Engineer: The target is Lipocalin-like domain-containing protein from Capnocytophaga.

Target sequence: MKKFLIALAAVITLVACKSKDDNDTPNQLIGGWKLESITDNNQPIPLTECAKNVVIYSATETEEIFFKDDGTGKCVYDKDASIEKRPYRVRGNIVIATNPAIQQDYPAEFAIEGNKITFKVKATTQSGQTNRVLVFRKLSPQELTEIEKLKNLKP

Starting minibinder: MTKEEFKKELYEVFKESGVPFFNTKGAEKLVDALFEYSGDPEEIKEKFLDLFKDAFRGAMFPNPEEAIDIAFEGIKELMEELQEERKQ

Analyst: All structures and binding effects here are model predictions, so experiments might show otherwise.

Engineer: What do D69Q and I70Y do in the binder's helix 4?

Analyst: Predicted affinity decreases sharply. D69 hydrogen-bonds to target Q126, and I70 rests against target T124, T125 and Q126. The variant cannot be placed reliably, so its contacts offer no explanation.

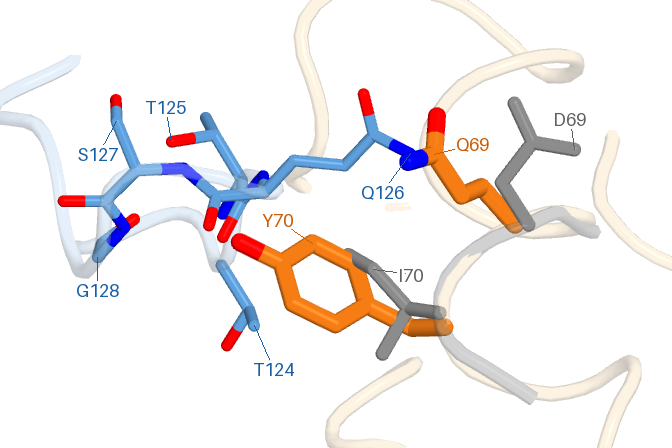
I70Y and D69Q on the earlier pose near target T124 to Q126, with old side chains gray, new ones orange and target residues blue. Each close-up shows one of several predicted models, with close polar atoms joined by dashes; the discussion ignores those that don't recur across predictions.

Engineer: How about F21H and S38D in the binder's loops, with I70H?

Analyst: Predicted affinity increases, making this the baseline. The pose shifts, and position 21 trades backbone hydrogen bonds with target N99 and Y106 for one with R86, while its packing moves from target I102 to Y106. H70 touches only target T124, and position 38 stays unengaged. No single substitution can take the credit.

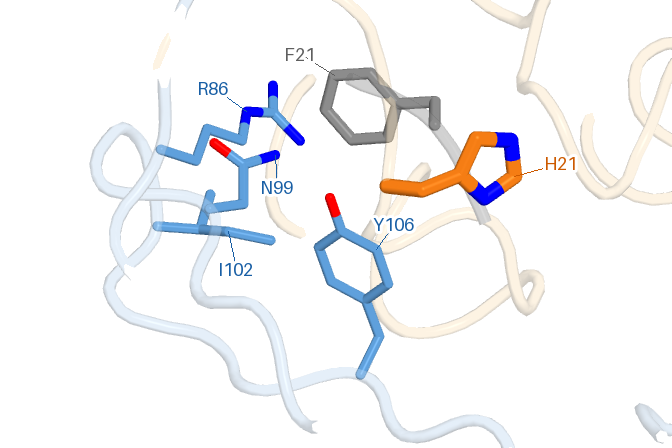
F21H among target R86, N99, I102 and Y106.

Engineer: And K15Y in helix 1 with K29R in helix 2?

Analyst: That pair is predicted to be harmful. Tyrosine keeps lysine's contacts with target I102 and Q104. At binder position 29, the salt bridge to target D80 gives way to packing and a hydrogen bond to its backbone. Losing that charge pairing may be the cost.

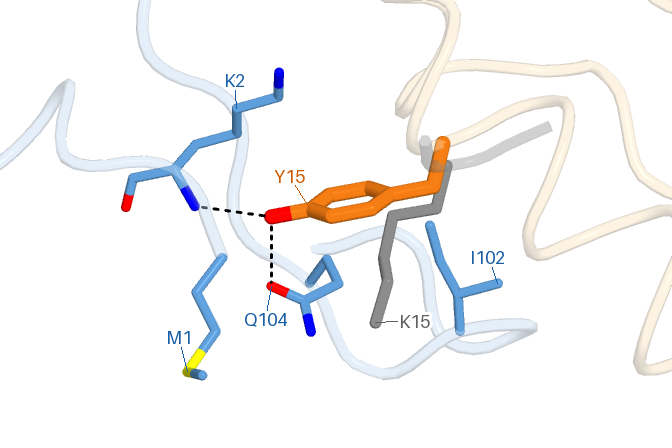
K15Y beside target I102 and Q104.

Engineer: What about N23S, in the loop before helix 2, with D54E in helix 3?

Analyst: Predicted affinity is higher, and both join the baseline. The smaller serine keeps asparagine's hydrogen bonds to the target backbone at D80 and S82, dropping the one at A81. Binder H21 gains a hydrogen bond to target E64, which may contribute. E54 remains close to the acidic target D78 and D80, so there is no clear relief of repulsion.

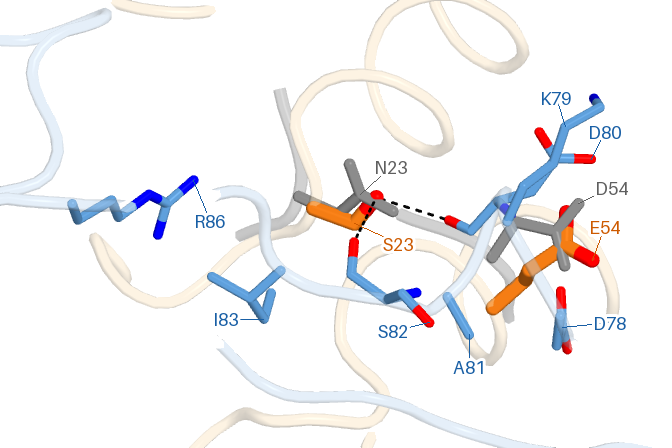
N23S and D54E along target D78 to I83.

Engineer: Take the loop substitutions G58L and F61L, plus E66A in helix 4.

Analyst: Predicted affinity is much lower, and the binder docks differently. L58 leans on target F66, position 61 leaves target A123 for a backbone hydrogen bond to N53, and position 66 loses target T125. Replacing a flexible glycine could reshape the loop, though this step cannot isolate that.

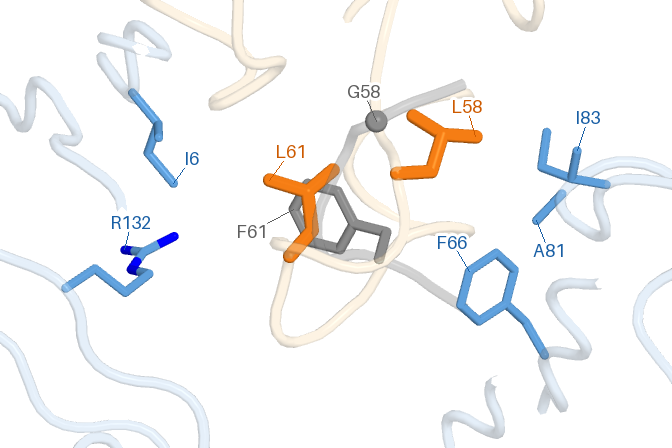
F61L and G58L near target F66 and R132, with the old binder overlaid on the new pose.

Engineer: What happens with S23Q and T24R, where helix 2 begins?

Analyst: They are predicted to be very harmful. S23 hydrogen-bonds to the target backbone and T24 to target E84, whereas the variant has no dependable pose. Longer side chains may not fit this junction.

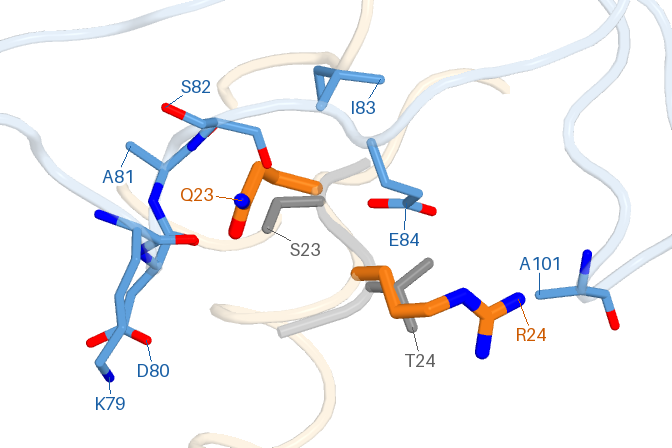
S23Q and T24R on the earlier pose, near target D80, S82 and E84.

Engineer: And Y11W in helix 1, with F22Y in the following loop?

Analyst: Predicted affinity decreases greatly. Both original rings lie against target I102, and F22's backbone bonds to target R86. Extra bulk or a hydroxyl might disturb this hydrophobic packing, but the new arrangement is too uncertain to tell.

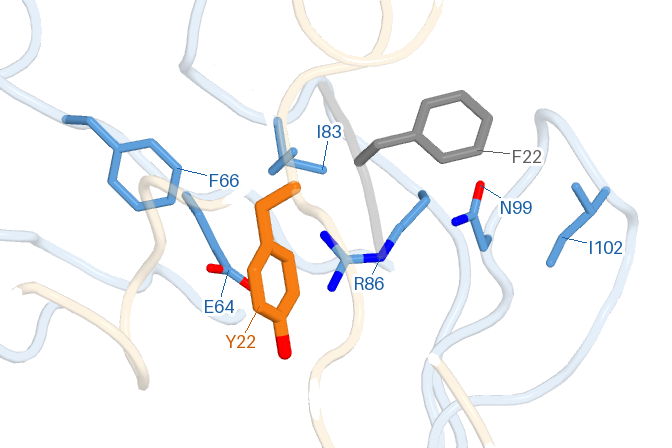
F22Y near target R86, N99 and I102.

Engineer: Suppose E54S comes with R57F, in the loop after helix 3.

Analyst: Predicted affinity is lower. S54 removes a negative charge near target D78 and D80. F57 still touches target F66, but loses arginine's salt bridge to target D78 and its hydrogen bonds to the backbone of target C50 and F67. Those losses probably outweigh any reduced repulsion.

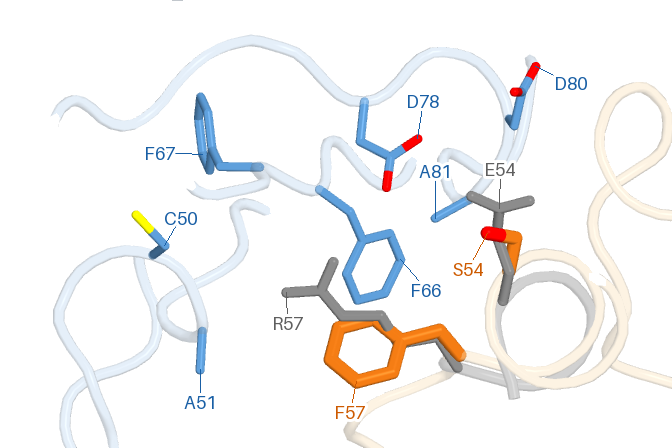
R57F and E54S with target C50, F66, F67, D78 and D80.

Engineer: What about R57E, with A55G in helix 3?

Analyst: This step is predicted to be strongly harmful, leaving no trustworthy pose. Glutamate would put a negative charge where arginine pairs with target D78. A55 has no stable target contact, but glycine could loosen its helix.

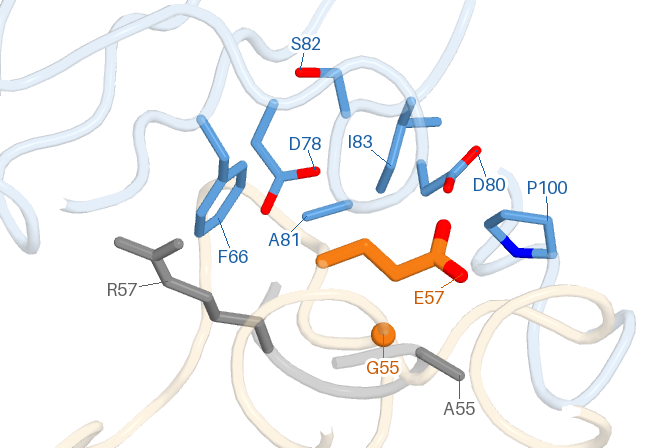
R57E and A55G near target F66, D78 and D80.

Engineer: How do Y11I and T24K fare?

Analyst: Predicted affinity is far lower. They remove the ring against target A101 and I102 and the hydroxyl that bonds to target E84. Either loss could matter, and the new contacts cannot be assigned.

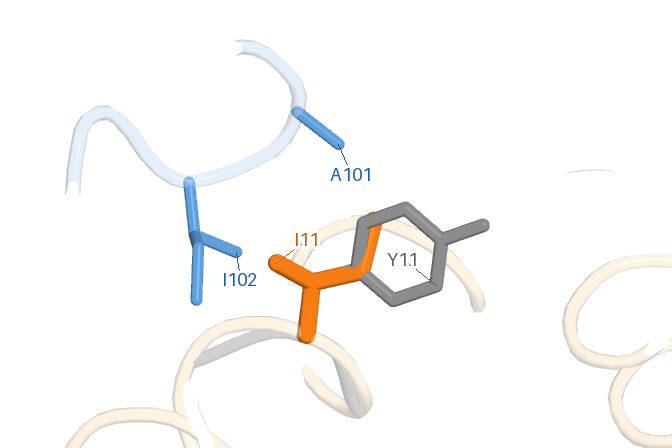
Y11I on the earlier pose beside target A101 and I102.

Engineer: Consider P20K in the first loop, with E66L and H70Y in helix 4.

Analyst: Together they are predicted to be very harmful. P20 nestles against target Q104 and Y106, its backbone bonding to N99. E66 touches target T125, while H70 by now has no lasting contact. The variant's placement is unresolved, but proline's rigidity may help hold the binding loop in shape.

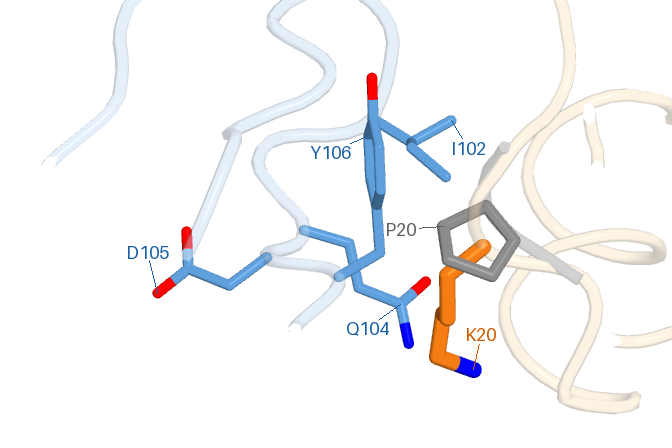
P20K on the earlier pose near target Q104 and Y106.

Engineer: What of D40E in a loop, F48Y in helix 3 and H70I?

Analyst: Predicted affinity increases, and all three enter the baseline, restoring the original I70. None of these positions holds a target contact before or after. Binder K15 gains a backbone hydrogen bond to target Q104 and H21 loses target I83, but the contacts do not clearly explain the gain.

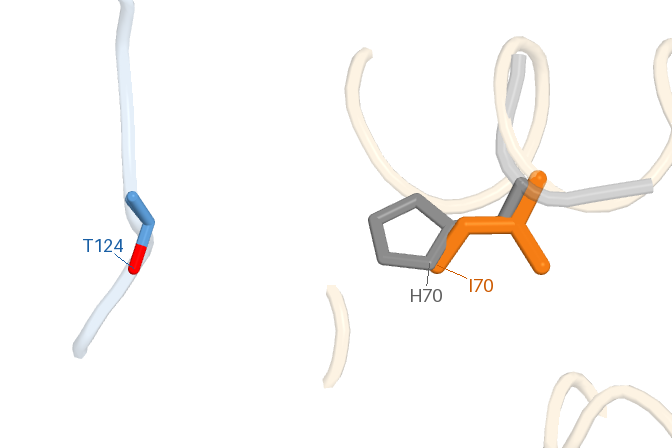
H70I near target T124.

Engineer: And F22L and S23P in the first loop, with E65K in helix 4?

Analyst: Predicted affinity decreases steeply. The binder sits differently, with position 22 losing target R86 and I102, and position 23 losing target D80 and A81. Previously unengaged, position 65 now forms a salt bridge with target D78, which apparently cannot replace the loop's contacts.

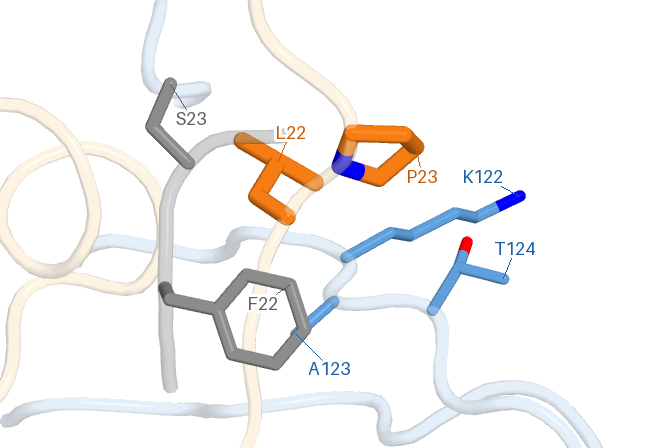
S23P and F22L with target K122 to T124, the old binder overlaid on the new pose.

Engineer: How about F14I in helix 1 with F61Y?

Analyst: The pair is predicted to be highly harmful. Position 14 loses a glancing contact with target Q104. Where F61 only grazes target K122, Y61 bonds to its backbone and meets V121 and A123. Yet the pose shifts, and binder K15 and P20 lose their backbone hydrogen bonds, so the local gain may come at a wider cost.

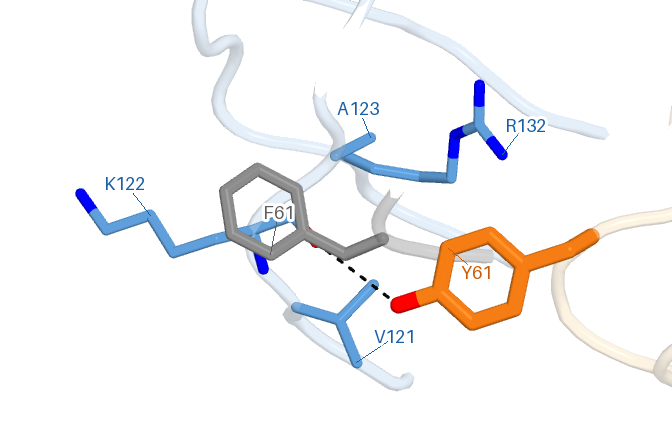
F61Y by target V121 to A123, with the old binder overlaid on the new pose.

Engineer: What does F61H do alongside K15E?

Analyst: Predicted affinity is much lower. E15 still touches target I102 and bonds to Q104, while H61 reaches target A51, F66 and R132. In the shifted pose, binder P20 comes away from target Q104 and Y106, which may cost more than the new contacts provide.

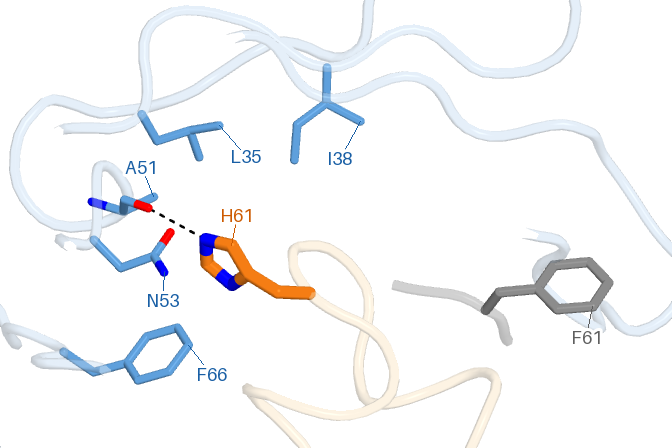
F61H near target A51 and F66, with the old binder overlaid on the new pose.

Engineer: And K15A with F22Y?

Analyst: Predicted affinity decreases sharply, and no convincing pose emerges. Alanine removes most of a side chain that lies against target I102. Both steps containing F22Y fare badly, suggesting its hydroxyl is unwelcome, although it never appears alone.

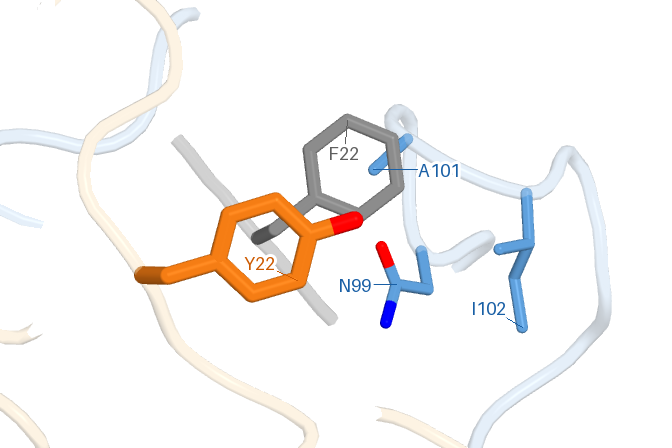
F22Y beside target N99, A101 and I102.

Engineer: Which design comes out best overall?

Analyst: The baseline carrying F21H, N23S, S38D, D40E, F48Y and D54E, whose predicted affinity is far higher than the starting design's.

Final sequence: MTKEEFKKELYEVFKESGVPHFSTKGAEKLVDALFEYDGEPEEIKEKYLDLFKEAFRGAMFPNPEEAIDIAFEGIKELMEELQEERKQ

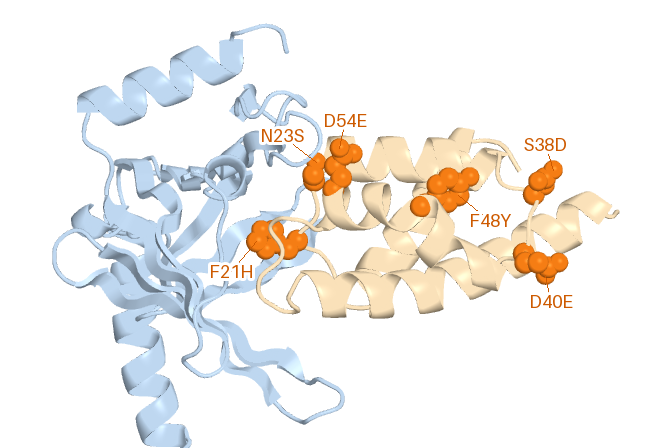
The final complex, with the target pale blue, the binder pale orange and side chains that differ from the start as orange spheres.

Engineer: What does this target want from a binder?

Analyst: The predictions favor Y11, K15 and F22 offering nonpolar surface to target I102, with a rigid P20 against target Q104 and Y106. They favor a polar ring at 21 that bonds to target E64, and small hydrogen-bonding residues at 23 and 24. Binder G26 meets target D80 backbone to backbone, while positive K29 and R57 pair with target D80 and D78, respectively.

They disfavor losing those salt bridges, replacing Y11 or F22, and putting long side chains at 23 or 24. New contacts at binder position 61 bring no predicted benefit in variants that move the pose. Because the substitutions come in groups, each preference remains an inference.